Client: The target is sulfurtransferase complex subunit TusB from Idiomarina: MNTLHWVRDNSLSAWLEMHSHLLGQDDAFLVSEQALKTLPDSSPVAQTIYARKSDIESSKATEPSYLVVKSDAEWVELVLSFQQQMTW
The starting nanobody, numbered sequentially, is: ELQLVESGGGLVQAGGSLTVSCAASGFTVSTSNMGWSRQAPGKERELVAAIISSGIPDYADTVKGRFTISRDNAKNTLYLQMNSLKPEDTAMYYCAKVPKTSRDLRAYWGQGTQVTVSG

Computed backbone of the complex, before any changes:
């Protein structure tokens, strides 16, 4: 089972402290809002961290080199490519 | 309340064609991000086709050129036209609504419609 974790209101670091036991090998993150704005300079996880281009533009967030950016069309496909989606 | 109801599945011979439908209520199909995924027995669910709110479609490599995603505004319905069907296309086909913004509700899935392609 692979899960896309959509982290919004908390930083990714805070999510990991509270929920890292829920993280599977084949999981990924989609970050927006507070989670996007507070991304560290280097990735805190082995899993891929995604963001929507439109979320980056509207928040004027910094784009760390590990961040995989998706257009609106690509983002729809990303969401649908996972068996499960969790919103945080 | 959002609801997605798939229909039109069935048994079809390899090389044949079939259209599956997804009737939506509680939201407007023509202004939504939507898609089709499928799940074969013993496999994970996989993307088949997506259409963003502006109407731009995209397809998984395994179905490009054979499948067409489309919408009917009058019926508030999403379609998947499947041509040149192969036994590998046998699966439960699920319709989905995907949020437009990070503040929208999560993805919603229908209960699916079975497509069986006999070889």
């Amino acid at each position: 089972m692979n899960t896309l974790h959509w982290v919004r209101d908390n930083s990714l670091s805070a999510w990991l402290e509270m929920h890292s036991h829920l993280l599977g090998q084949d999981d990924a993150f989609l970050v927006s809002e507070q989670a996007l704005k507070t991304l560290p300079d280097s990735s805190p996880v082995a899993q891929t961290i995604y963001a929507r281009k439109s979320d980056i533009e509207s928040s004027k967030a910094t784009e760390p080199s590990y961040l995989v950016v998706k257009s609106d069309a690509e983002w729809v496909e990303l969401v649908l490519s996972f068996q499960q989606q969790m919103t945080w | 309340e959002l609801q997605l109801v798939e229909s039109g599945g069935g048994l079809v011979q390899a090389g044949g064609s079939l259209t599956v439908s997804c009737a939506a209520s509680g939201f407007t199909v023509s202004t939504s991000n939507m898609g089709w995924s499928r799940q074969a027995p013993g496999k994970e669910r996989e993307l088949v086709a997506a259409i963003i709110s502006s109407g731009i479609p995209d397809y998984a490599d395994t179905v490009k050129g054979r499948f067409t995603i489309s919408r009917d505004n009058a019926k508030n319905t999403l379609y998947l036209q499947m041509n040149s069907l192969k036994p590998e296309d046998t699966a439960m086909y699920y319709c989905a609504k995907v949020p437009k913004t990070s503040r929208d509700l999560r993805a919603y899935w229908g209960q699916g419609t079975q497509v069986t392609v006999s070889g």

Consultant: Every structure and binding outcome here is a prediction from a modeled interface, not a measurement.

Client: What happens with the nanobody mutations Gly35 to Glu, Pro99 to Val and Thr101 to Ser?

Consultant: The mutant is predicted to bind worse, so the starting design stays the template. There, Gly35 grazes target Leu80, Pro99 rests on target Trp6, and Thr101 makes little contact. Glutamate may fit poorly beside a leucine, but no reliable pose emerges to show the cause.

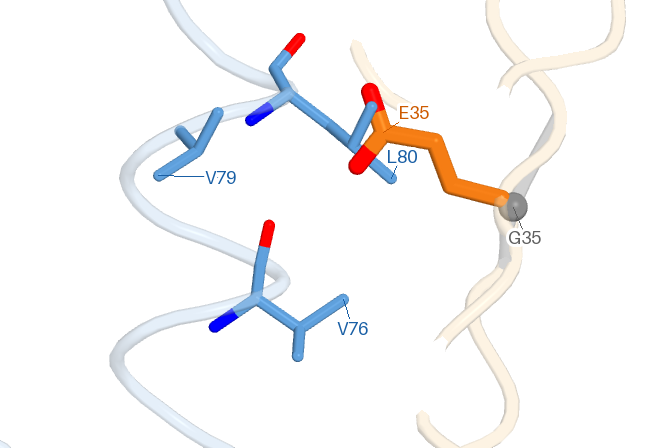
Gly35 to Glu overlaid on the template pose, with the old residue gray, the new orange, and target Val76, Val79 and Leu80 blue. Dashes in these pictures mark polar contacts in a single prediction; the text counts only contacts that most of the models share.

Client: And Ala107 to Val, in CDR3?

Consultant: Predicted affinity increases, and this becomes the template. Both residues lie against target Gln85, but valine probably fills the space better. In the framework, Arg45 gains hydrogen bonds with target Gln83, while Ser37 and Trp109 lose theirs to the target.

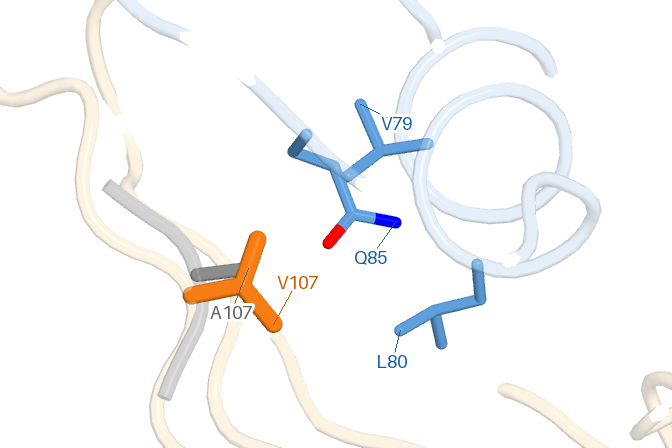
Ala107 to Val beside target Val79, Leu80 and Gln85.

Client: What about Ser102 to Phe with Leu105 to Thr?

Consultant: The pair is predicted to weaken binding and is dropped. Position 102 trades a hydrogen bond with target Asp55 for contacts with target Arg8. Thr105 makes a backbone hydrogen bond to target Thr87 but lacks leucine's packing against target Trp6, Arg8 and Thr87. Either loss could matter.

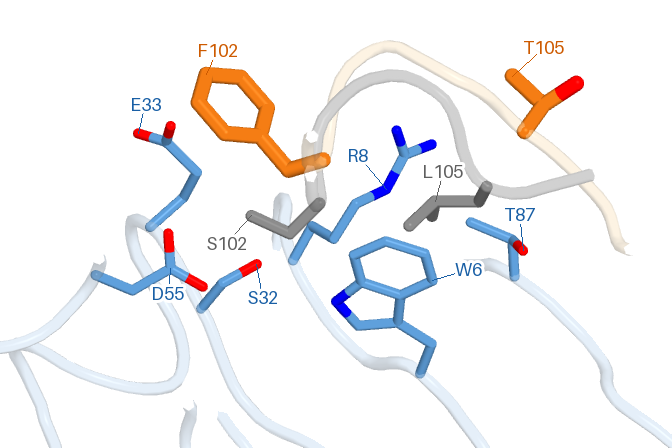
Ser102 to Phe and Leu105 to Thr near target Trp6, Arg8, Asp55 and Thr87.

Client: Val98 to Ile with Ser102 to Tyr?

Consultant: Predicted affinity decreases sharply, and the template stands. Val98 sits in a hydrophobic patch formed by target Trp75, Val76, Val79 and Leu80. Isoleucine might crowd it, or tyrosine might disrupt the loop where Ser102 bonds to target Asp55. Without a dependable pose, both are guesses.

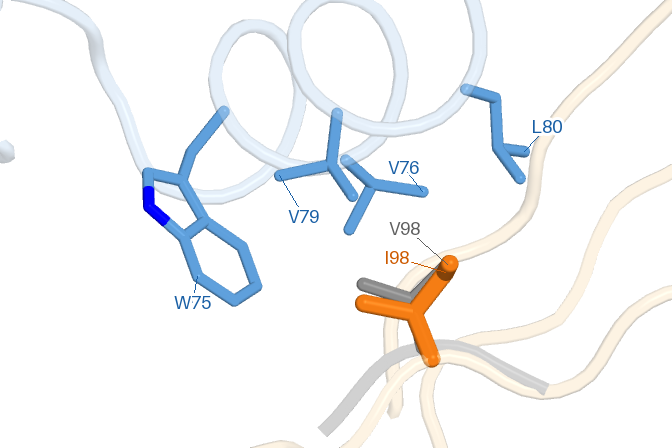
Val98 to Ile with target Trp75, Val76, Val79 and Leu80.

Client: How does Asp58 to Asn fare, in CDR2?

Consultant: It is predicted to be neutral and is not kept. Asp58 puts a negative charge beside target Glu77. Asparagine removes that repulsion and hydrogen bonds to the glutamate, which apparently is not enough to matter.

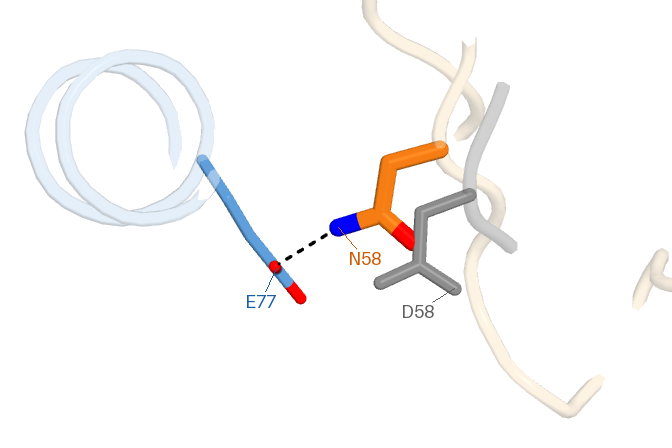
Asp58 to Asn beside target Glu77.

Client: Gly35 to Lys and Val107 to Tyr?

Consultant: This mutant is predicted to bind far worse and is discarded. It has no trustworthy pose. Gly35 and Val107 lie by target Leu80 and Gln85 respectively, where much larger side chains may lack room.

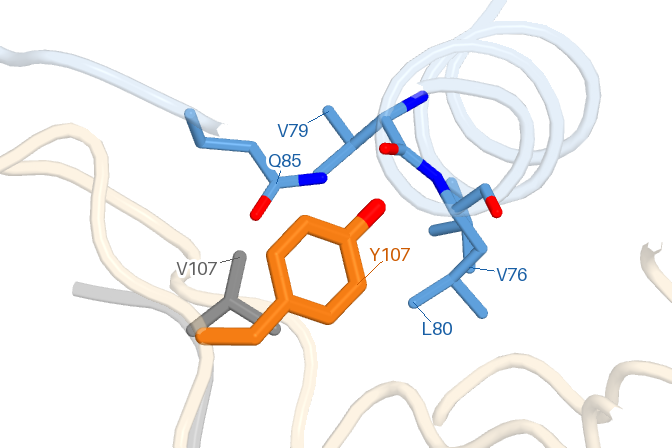
Val107 to Tyr overlaid on the template pose, near target Val79, Leu80 and Gln85.

Client: What of Asp58 to Arg, Lys100 to Tyr and Asp104 to Ser?

Consultant: Together they are predicted to stabilize the complex, and all three enter the template. Arg58 turns the repulsion with target Glu77 into a salt bridge and also leans on target Ala73. Tyr100 loses lysine's backbone hydrogen bond to target Arg52, and position 104 stays peripheral. The salt bridge is a plausible contributor, though this mutant does not isolate it.

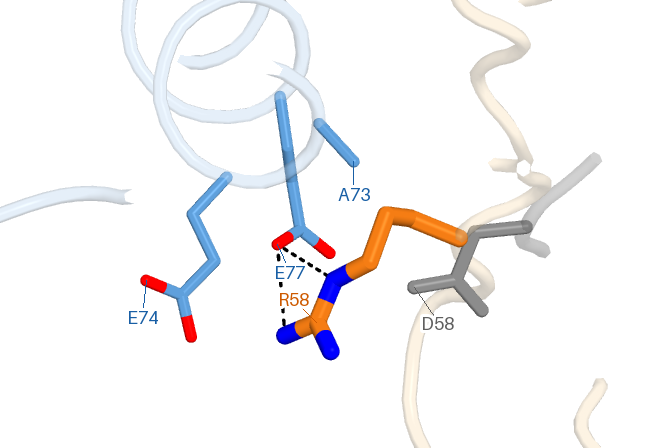
Asp58 to Arg with target Ala73, Glu74 and Glu77.

Client: And Val107 back to Ala?

Consultant: That is predicted to be strongly deleterious, so valine stays. In this template it nestles against target Leu80 and Gln85, whereas alanine offers only a backbone hydrogen bond to Gln85. Valine's two extra methyl groups appear to supply important packing.

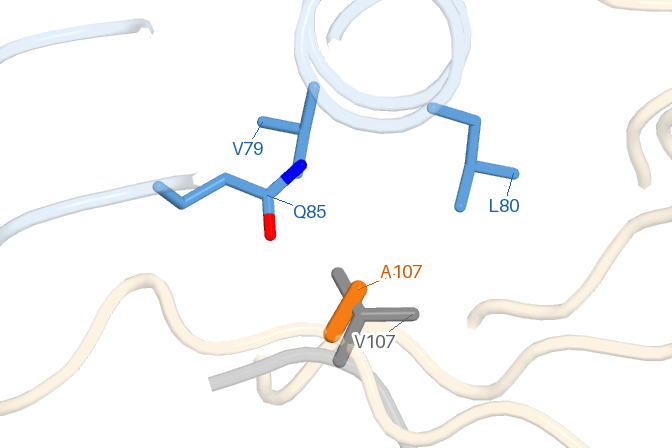
Val107 to Ala beside target Val79, Leu80 and Gln85.

Client: Asn33 to Met, in CDR1, with Leu105 to His?

Consultant: Predicted affinity decreases, and neither is kept. Met33 extends contact from target Val76 to Asp72 and Trp75. However, Leu105 covers target Leu4, Trp6, Trp75, Val79 and Gln85, while histidine holds no lasting contact. That largely hydrophobic surface probably suits leucine better than a polar ring.

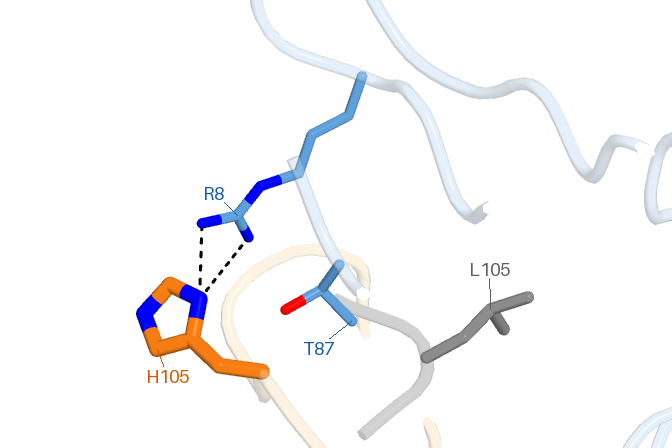
Leu105 to His near target Arg8 and Thr87, with the template overlaid on the mutant's pose.

Client: What does Pro99 to Asn do?

Consultant: It is predicted to strengthen binding and joins the template. Proline only brushes target Trp75, and asparagine has no stable partner, so direct contacts do not explain this. Neighboring Tyr100 now settles on target Trp6, perhaps because removing proline lets CDR3 rearrange, although Leu105 and Trp109 give up some packing.

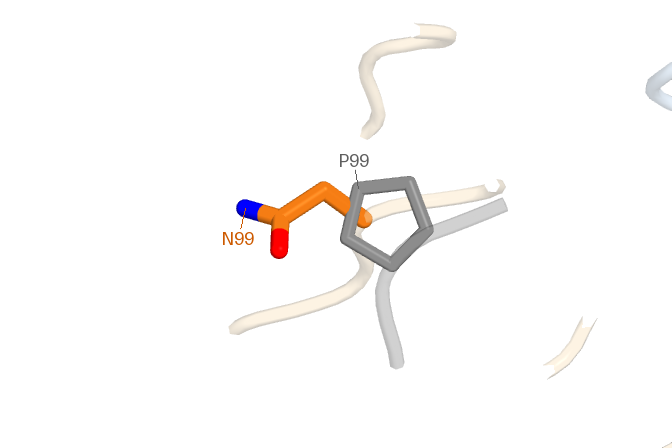
Pro99 to Asn, with no target residue close enough to draw.

Client: Ile52 to Thr with Arg103 to Asp?

Consultant: This pair is predicted to be beneficial and is carried forward. Arg103 hardly engages target Arg8, which shares its charge, whereas aspartate forms a salt bridge with it. Thr52 keeps isoleucine's contact with target Ala73 but loses Asp72 and Val76. The charge reversal is the likelier cause, though the two are not separated.

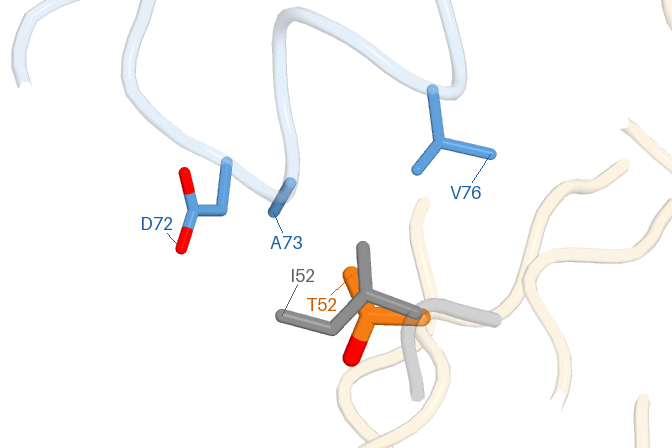
Ile52 to Thr near target Asp72, Ala73 and Val76.

Client: What if Arg58 returns to Asp?

Consultant: That is predicted to destabilize the complex, so arginine remains. The salt bridge to target Glu77 gives way to repulsion, and contact with target Ala73 disappears. Since asparagine is neutral in an earlier template, arginine's advantage probably comes from its positive charge and reach, beyond simply removing an acid.

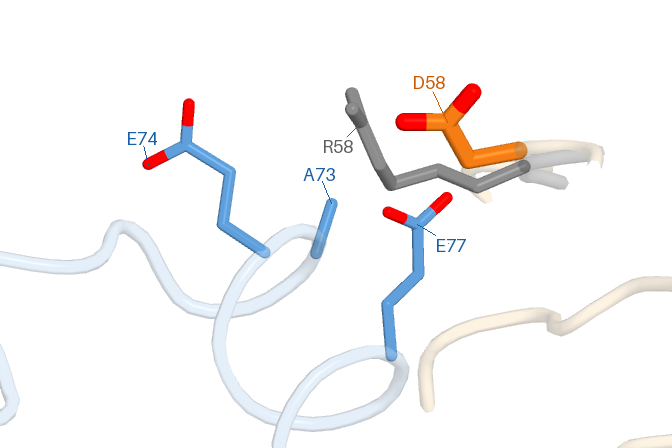
Arg58 to Asp with target Ala73, Glu74 and Glu77.

Client: And Thr52 to Gly?

Consultant: Predicted affinity is essentially unchanged, and the template keeps threonine. Glycine loses the contact with target Ala73, but binder Ala50 now meets target Val76 and Glu77, and Tyr100 reaches target Arg52. These may compensate.

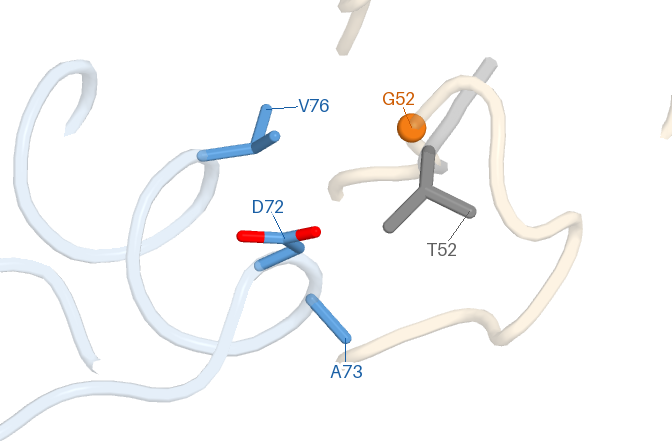
Thr52 to Gly near target Asp72, Ala73 and Val76.

Client: How about Thr52 to Ile, Tyr100 to Lys and Asp103 to Arg?

Consultant: The mutant is predicted to bind worse, leaving the template as it is. Ile52 regains its wider contacts, but Arg103 forfeits the salt bridge with target Arg8. Lys100, like tyrosine, lies against target Trp6 and Trp75, yet brings a positive charge near target Arg52. This basic region seems to disfavor positive side chains.

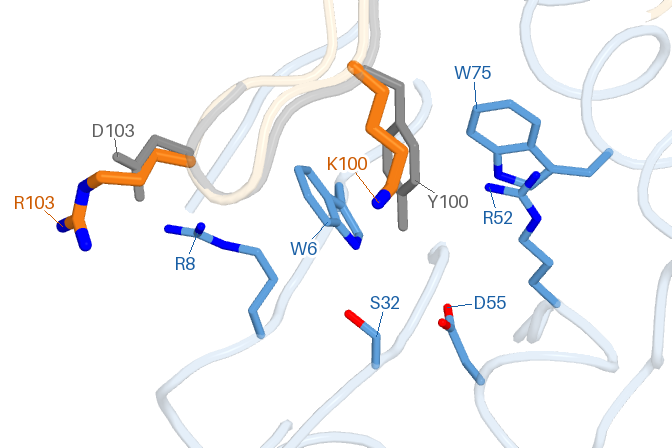
Tyr100 to Lys and Asp103 to Arg among target Trp6, Arg8, Arg52 and Trp75.

Client: Ala96 to Trp with Val107 to Thr?

Consultant: These are predicted to weaken binding greatly and are rejected. No credible pose results. Ala96 just reaches target Leu80, so tryptophan may be too large there, while threonine would put a hydroxyl where valine presses on target Leu80 and Gln85.

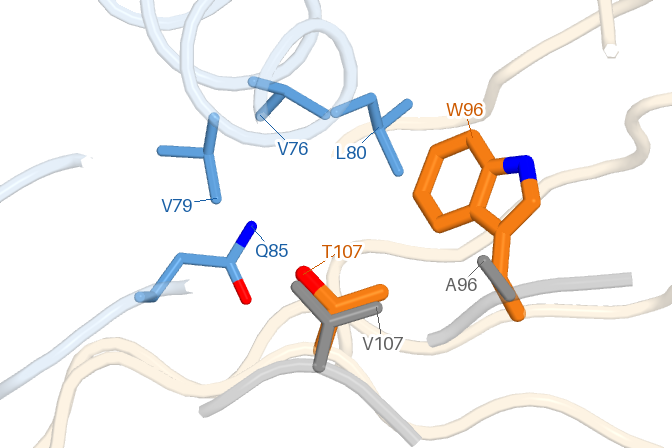
Val107 to Thr and Ala96 to Trp near target Val79, Leu80 and Gln85.

Client: Asn33 to Trp, Ala96 to Tyr and Ser104 to Met?

Consultant: Predicted affinity decreases steeply, so the template is retained. Trp33 adds target Ala73 to its Val76 contact, Tyr96 rests on target Leu80, and Met104 remains marginal. But the nanobody shifts, losing Arg45's hydrogen bonds with target Gln83 and Thr52's contact with target Ala73. The bulky rings may push it out of position.

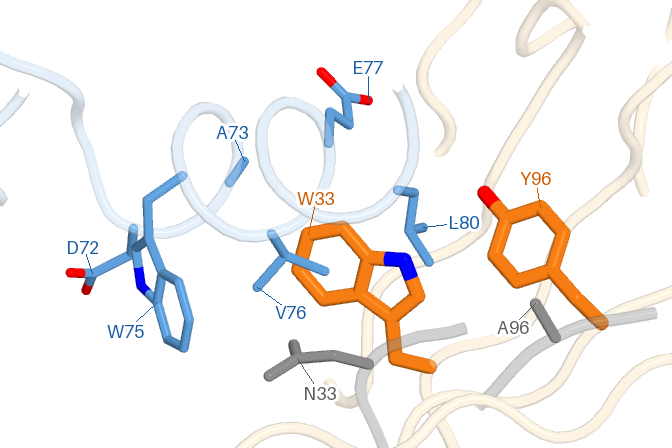
Asn33 to Trp and Ala96 to Tyr near target Ala73, Val76 and Leu80.

Client: Which design comes out best overall?

Consultant: The mutant that introduces Thr52 and Asp103, which also carries Arg58, Asn99, Tyr100, Ser104 and Val107. It is predicted to bind far better than the start, with a confidently modeled interface. Its sequence is: ELQLVESGGGLVQAGGSLTVSCAASGFTVSTSNMGWSRQAPGKERELVAAITSSGIPRYADTVKGRFTISRDNAKNTLYLQMNSLKPEDTAMYYCAKVNYTSDSLRVYWGQGTQVTVSG

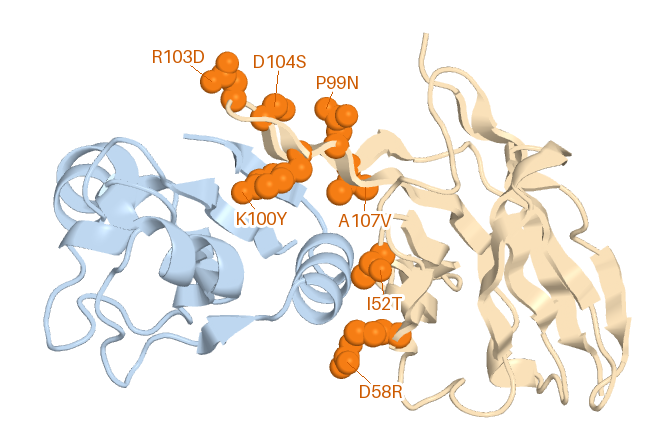
The final complex, with the target pale blue, the binder pale orange and side chains that differ from the start as orange spheres.

Client: So what does TusB want from a binder?

Consultant: The predictions favor medium-sized hydrophobic side chains at the center: Val98 against target Trp75, Val79 and Leu80, Leu105 against target Trp6, Trp75 and Val79, and Val107 against target Leu80 and Gln85. Tyr100 covers both target tryptophans, with asparagine preferred over proline at neighboring position 99. From the framework, Leu47 meets target Glu77 and Leu80, and Arg45 hydrogen bonds with target Gln83.

Around that center they favor complementary charges, with Arg58 facing target Glu77 and Asp103 facing target Arg8. Binder position 52 accepts threonine or glycine.

They disfavor alanine at binder position 107 and aspartate at 58. Less certainly, since the evidence comes from combined mutations, they argue against positive charges at 100 and 103, polar residues at 105, long charged side chains at 35, and aromatic rings at 96 and 102.